User: The target is a PH domain-containing protein from Nostocales.

Target sequence: MTYSANNSSTQEEINAWVEQLHELESSAMAGKIMSDEEYNARIQSVIDGSCFQKYLDKILQQKEETLKKLTALSETEKMLREKIAEIKSQKG

Starting binder: NLSLEEVKENFLIYYQHLEFSTQMELDDLEENGDPDDEEVKEKIKDAKEYLVAYRAIIKSLKQ

Folding the sequences together gives this model.
Amino acid sequence: MTYSANNSSTQEEINAWVEQLHELESSAMAGKIMSDEEYNARIQSVIDGSCFQKYLDKILQQKEETLKKLTALSETEKMLREKIAEIKSQKG
Amino acid sequence: NLSLEEVKENFLIYYQHLEFSTQMELDDLEENGDPDDEEVKEKIKDAKEYLVAYRAIIKSLKQ
Repeated sequence: MTYSANNSSTQEEINAWVEQLHELESSAMAGKIMSDEEYNARIQSVIDGSCFQKYLDKILQQKEETLKKLTALSETEKMLREKIAEIKSQKG
Repeated sequence: NLSLEEVKENFLIYYQHLEFSTQMELDDLEENGDPDDEEVKEKIKDAKEYLVAYRAIIKSLKQ
């Protein structure tokens, strides 16, 4: 009895799996048009992970904007709590 | 040399990012877009369709 462990078929396995993924994506997005060159470039950038730096940069930018908004809301919260407490002490 | 499992993980992260960014775009269009603008209406429709697709793909990748 023999079996085959074939590391060179790992690329063939990846390609086959990517084709299955492409079919799933295409059926869900019927009518979308993308050139083969654009599709292959996108797929390669995901396989090697080079796309993730661009995604990280976008997320960090959004995080910074959200932190600024959170700071402003926190200052407003403090001001309102102080005013409410002031009003209660006048009525109390 | 990447394994099949490493490639699958990269694609899971990729579609999770696409879902997140598309949801953010949809929220912005619905909150700030002109509801009578035909381009805005088409973009909202497209975003909703992409989200359905991305979520189905993500579910399949997580098994």

Expert: All structures here are modelled, and every effect on binding is a prediction drawn from them.

User: Binder Ile13, in the first helix, rests against target Phe52. What does p.Ile13Pro do?

Expert: Predicted binding is about the same, so the starting design remains the incumbent. Proline still meets Phe52, though binder Tyr14 loses its hydrogen bond to target Arg42. Proline usually strains a helix, but its ring may supply enough nonpolar surface here.

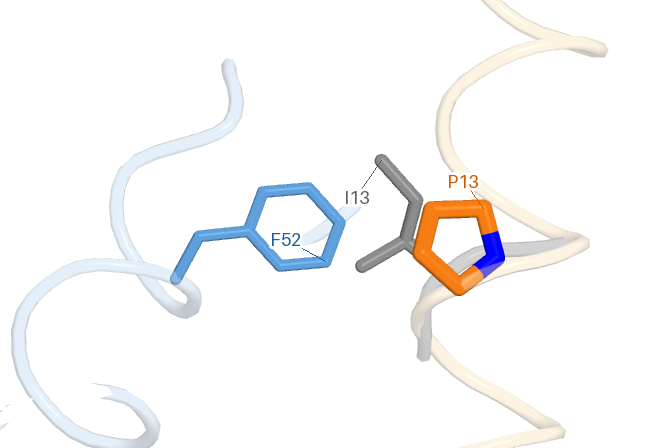
Binder p.Ile13Pro beside target Phe52, with the old side chain gray, the new one orange and target residues blue. Throughout, dashed lines are the polar contacts of just the one model drawn; some don't hold up in repeat predictions, and the text doesn't count them.

User: Binder Leu4 touches target Ile14 and Trp17, while binder Tyr50 touches target Met29 and Lys32. What about p.Leu4Met with p.Tyr50Phe?

Expert: The pair makes little predicted difference and is dropped. Met4 keeps leucine's partners and adds target Glu13; Phe50 trades Lys32 for target Ala28. Both substitutions plausibly preserve the hydrophobic fit.

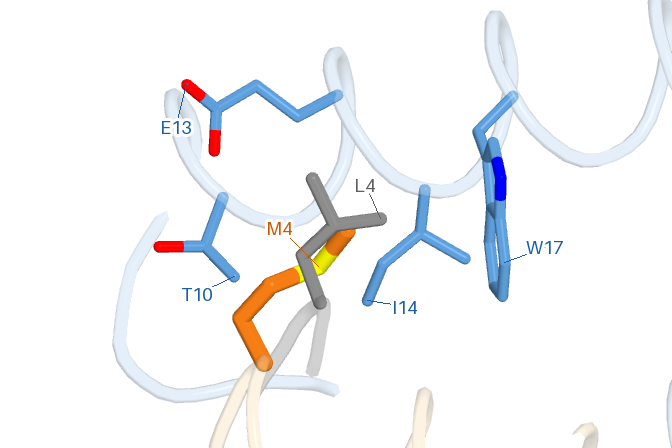
Binder p.Leu4Met with target Thr10, Glu13, Ile14 and Trp17.

User: Binder Val52, in the second helix, has no lasting target contact. And p.Val52Lys?

Expert: The modelled interaction is essentially unchanged, and the incumbent stays. Lysine also misses the target, so its charge probably sits in solvent.

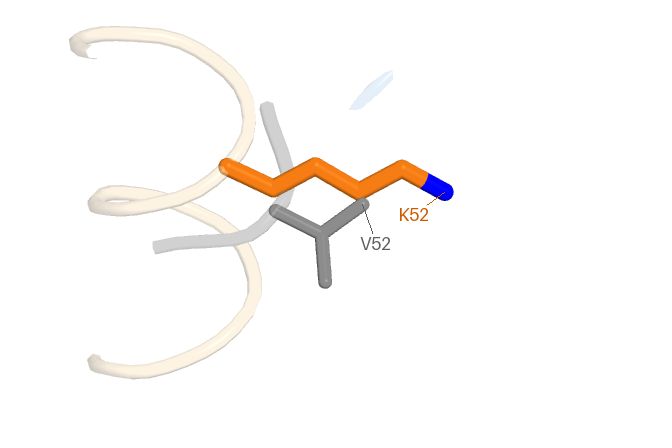
Binder p.Val52Lys, with no target residue near enough to draw.

User: Binder Ser60 only grazes target Leu24. How does p.Ser60Gly fare?

Expert: It is predicted to boost binding greatly, and this mutant becomes the incumbent. Glycine also just brushes Leu24, but binder Glu49 gains a salt bridge to target Lys32 and binder Ile57 reaches target Ala28, while some first-helix contacts lapse. Removing the side chain may let the second helix settle more favorably.

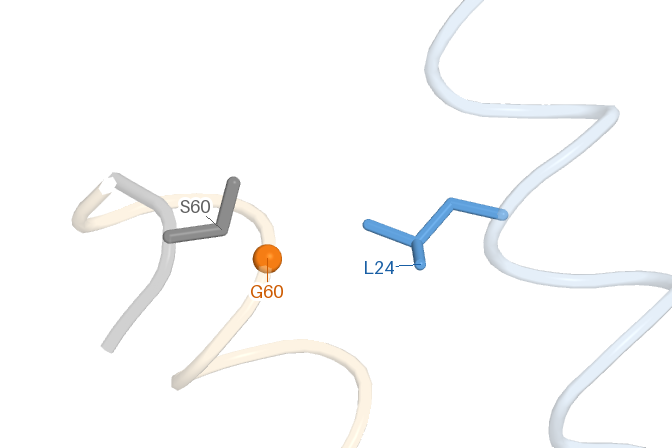
Binder p.Ser60Gly near target Leu24.

User: Binder Asp46 forms a salt bridge with target Lys32. What follows from p.Asp46Ser?

Expert: Predicted binding hardly moves, so Asp46 stays. Serine makes no lasting contact; perhaps the bridge is dispensable because binder Glu49 also pairs with that lysine.

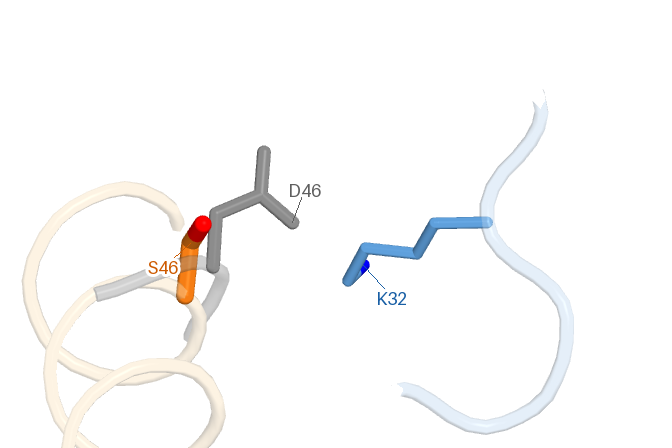
Binder p.Asp46Ser near target Lys32.

User: Binder Val7 sits against target Ile14, Trp17 and Ile47. What about p.Val7Lys?

Expert: This is expected to hurt badly, and valine is retained. The mutant has no reliable modelled placement on the target, probably because a long, charged side chain suits this hydrophobic patch poorly.

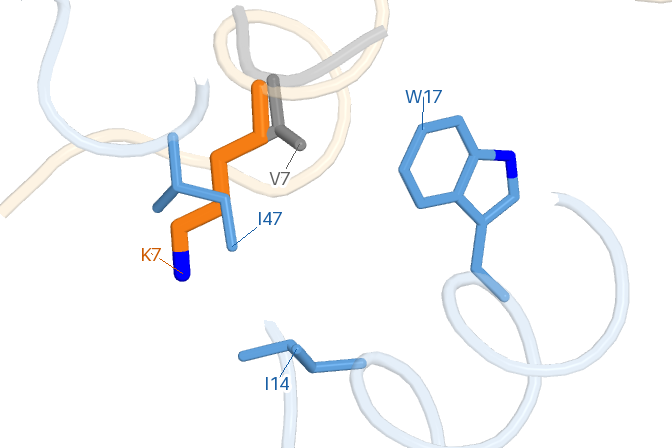
Binder p.Val7Lys with target Ile14, Trp17 and Ile47.

User: Binder Ala53 contacts target Ala28 and Met29. What does p.Ala53Gly do?

Expert: Predicted binding is stronger, making this the incumbent, with Gly60 carried along. Gly53 only skims those residues. The helices may approach so closely here that even a methyl group is in the way.

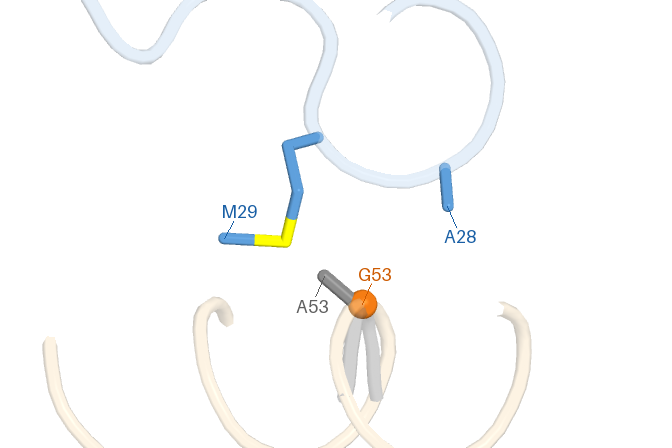
Binder p.Ala53Gly opposite target Ala28 and Met29.

User: Binder Lys8 lies against target Trp17. And p.Lys8Leu?

Expert: The modelled interaction gets much weaker, so lysine stays. No dependable arrangement of the complex emerges. Lysine's flexible chain and positive charge can both complement an aromatic ring, which branched leucine may fail to reproduce.

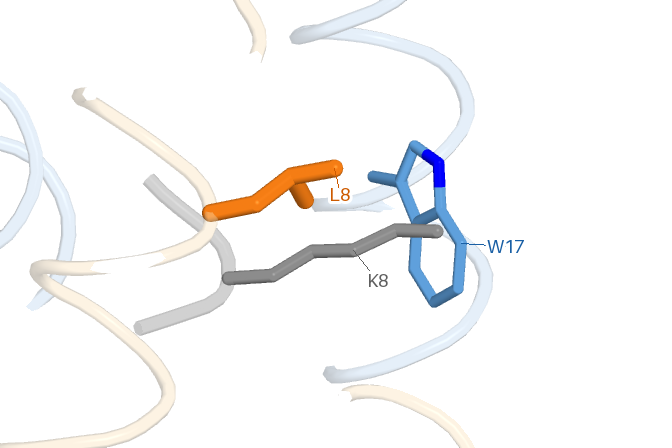
Binder p.Lys8Leu beside target Trp17.

User: Binder Ile13 touches target Phe52, and binder Tyr14 touches target Arg42, Val46, Phe52 and Tyr55. What about p.Ile13Ala with p.Tyr14Arg?

Expert: Together they are predicted to diminish binding sharply, and neither is kept. The binder's placement becomes uncertain. Alanine offers less nonpolar surface, and arginine could repel target Arg42, but their effects cannot be separated.

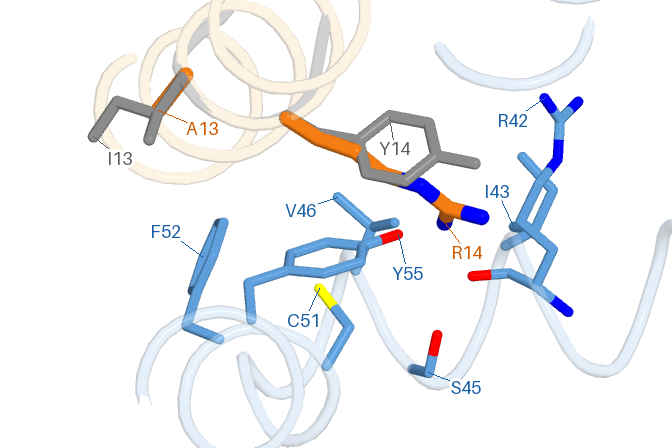
Binder p.Tyr14Arg and p.Ile13Ala, overlaid on the earlier pose, with target residues including Arg42, Val46, Phe52 and Tyr55.

User: Binder Leu61, near the C-terminus, leans on target Trp17. How does p.Leu61Glu fare?

Expert: Predicted binding is far weaker, and the incumbent stands. Glutamate still touches Trp17, but nearby contacts shift, with binder Ile57 losing target Ala28. A carboxylate is likely costly to shelter beside tryptophan.

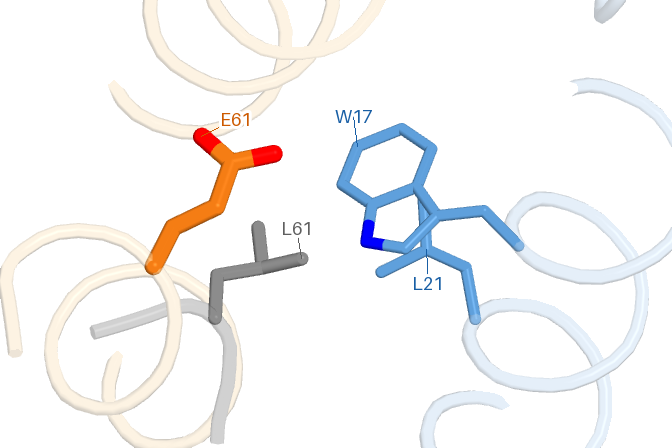
Binder p.Leu61Glu with target Trp17 and Leu21.

User: In the incumbent, binder Leu4 meets target Glu13, Ile14 and Trp17. What does p.Leu4Ser do?

Expert: It is expected to hurt considerably and is discarded. The modelled complex has no trustworthy arrangement, perhaps because small, polar serine leaves the hydrophobic patch uncovered.

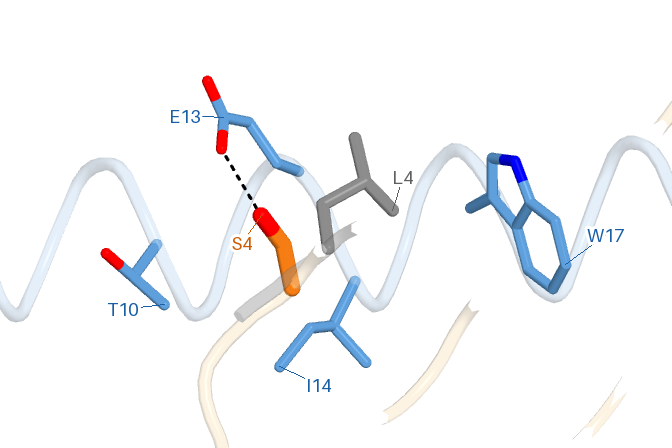
Binder p.Leu4Ser with target Thr10, Glu13, Ile14 and Trp17.

User: And p.Leu4Trp, facing those same target residues?

Expert: Predicted binding is again much weaker, so Leu4 remains. This mutant cannot be placed reliably either. Tryptophan is probably too bulky; given the tolerated methionine mutant, the site seems to favor a medium-sized hydrophobic chain.

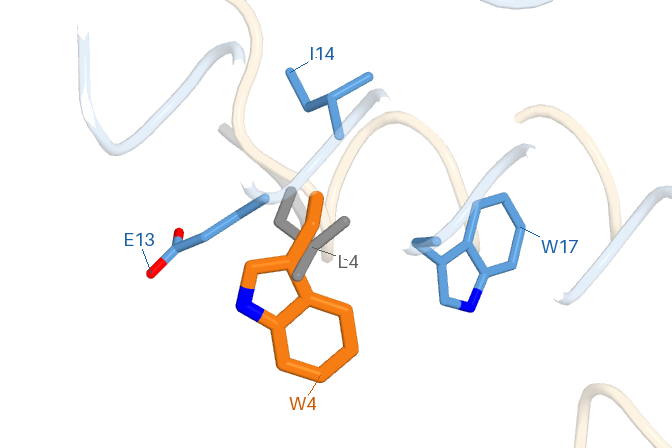
Binder p.Leu4Trp, overlaid on the earlier pose, with target Glu13, Ile14 and Trp17.

User: Binder Glu49 has a salt bridge to target Lys32. What about p.Glu49Ala?

Expert: The modelled interaction gets weaker, and glutamate is kept. Alanine makes no lasting contact, and binder Tyr15 loses its hydrogen bond to target Arg42. This bridge appears to matter more than the one from binder Asp46, possibly by steadying the binder's position.

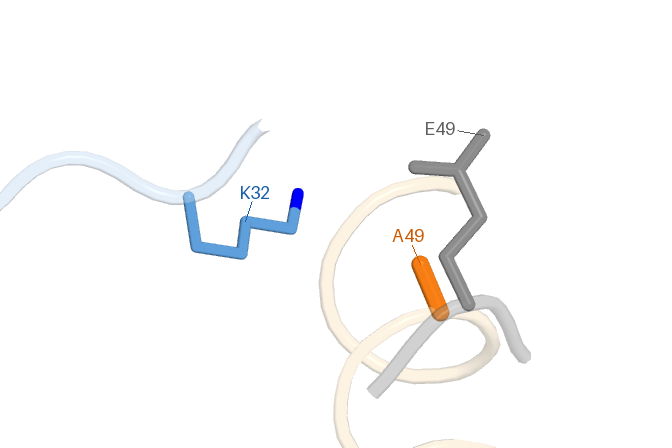
Binder p.Glu49Ala near target Lys32.

User: Binder Tyr14 nestles among target Arg42, Val46, Phe52 and Tyr55. What follows from p.Tyr14Phe?

Expert: No real change in binding is predicted, so the incumbent holds. Phenylalanine keeps those partners and adds target Cys51, suggesting that the ring matters more than the hydroxyl.

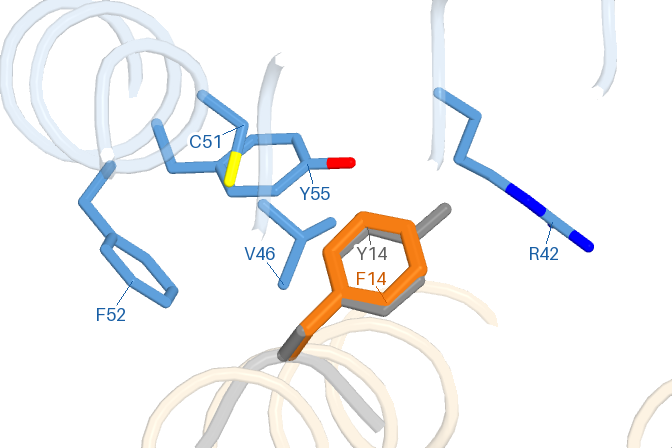
Binder p.Tyr14Phe with target Arg42, Val46, Cys51, Phe52 and Tyr55.

User: Binder Gly53 lightly brushes target Ala28 and Met29. And p.Gly53Tyr?

Expert: This is predicted to diminish binding severely, and glycine stays. Tyrosine presses against both residues, but binder Ile57 loses target Met29 and binder Tyr15 loses its hydrogen bond to target Arg42. The ring may wedge the helices apart, consistent with glycine's advantage over alanine.

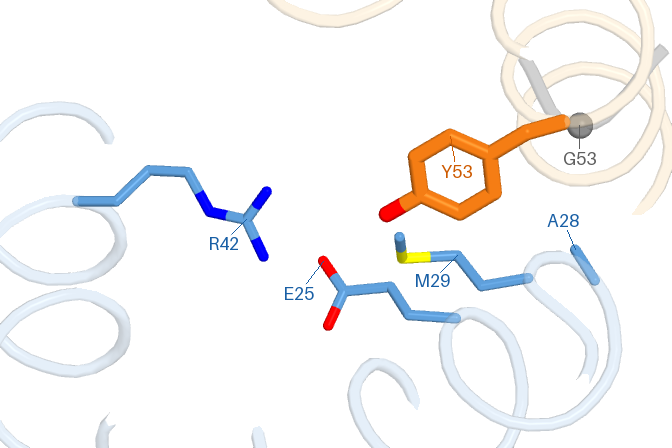
Binder p.Gly53Tyr with target Glu25, Ala28, Met29 and Arg42.

User: Binder Leu2, in the N-terminal loop, grazes target Thr10, Ile14, Ile47 and Asp48. Binder Tyr14 still meets target Arg42, Val46, Phe52 and Tyr55. What about p.Leu2Ile with p.Tyr14His?

Expert: The pair is expected to help, and this mutant becomes the incumbent. Ile2 settles against Ile47. His14 keeps Arg42 and Val46, loses Phe52 and forms a hydrogen bond to Tyr55. Closer hydrophobic contact or the polar ring could be responsible; neither substitution is seen alone.

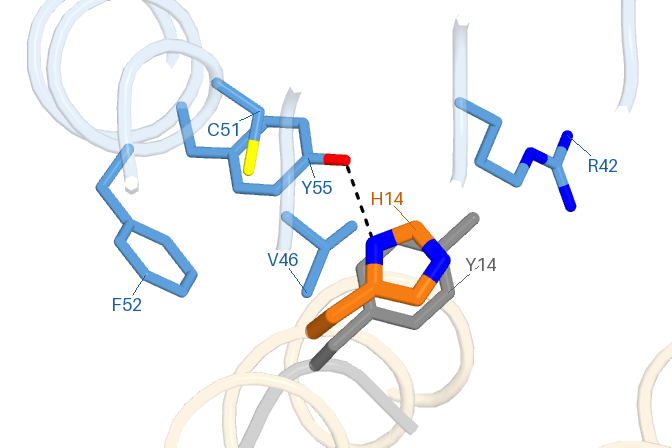
Binder p.Tyr14His with target Arg42, Val46, Cys51, Phe52 and Tyr55.

User: Which design is best overall, and what does this target want?

Expert: The best carries p.Leu2Ile, p.Tyr14His, p.Ala53Gly and p.Ser60Gly. Its predicted binding is far stronger than the starting binder's, with a confidently modelled interface.

Its sequence: NISLEEVKENFLIHYQHLEFSTQMELDDLEENGDPDDEEVKEKIKDAKEYLVGYRAIIKGLKQ

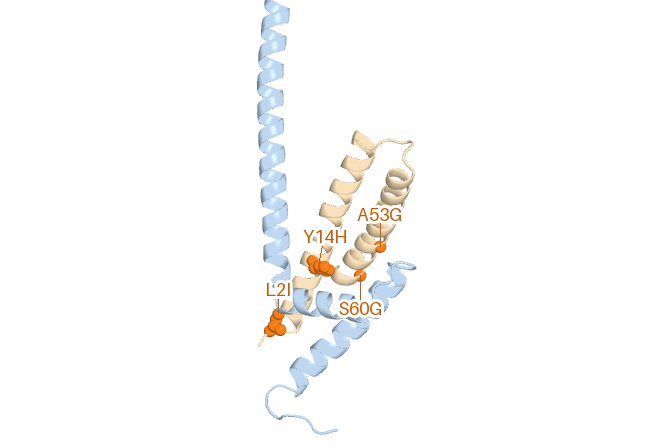
The final complex, with the target pale blue, the binder pale orange and substituted side chains as orange spheres.

The predictions favor covering the target's Ile14, Trp17 and Ile47 patch with modest hydrophobic side chains at binder positions 4, 7 and 61, alongside Lys8. Binder Phe11 lies in the same region, and binder Asn10 forms hydrogen bonds to the backbone of target Val46 and Ile47, though neither is varied.

They also favor an aromatic ring at binder position 14, near target Arg42 and Tyr55, and glutamate at 49 to pair with target Lys32. Glycine is preferred at binder positions 53 and 60, opposite target Ala28, Met29 and Leu24. Binder positions 46 and 52 seem more forgiving.

In the binder, the predictions argue against charge at 7 or 61, very small or bulky residues at 4, leucine at 8, alanine at 13 combined with arginine at 14, and a large side chain at 53.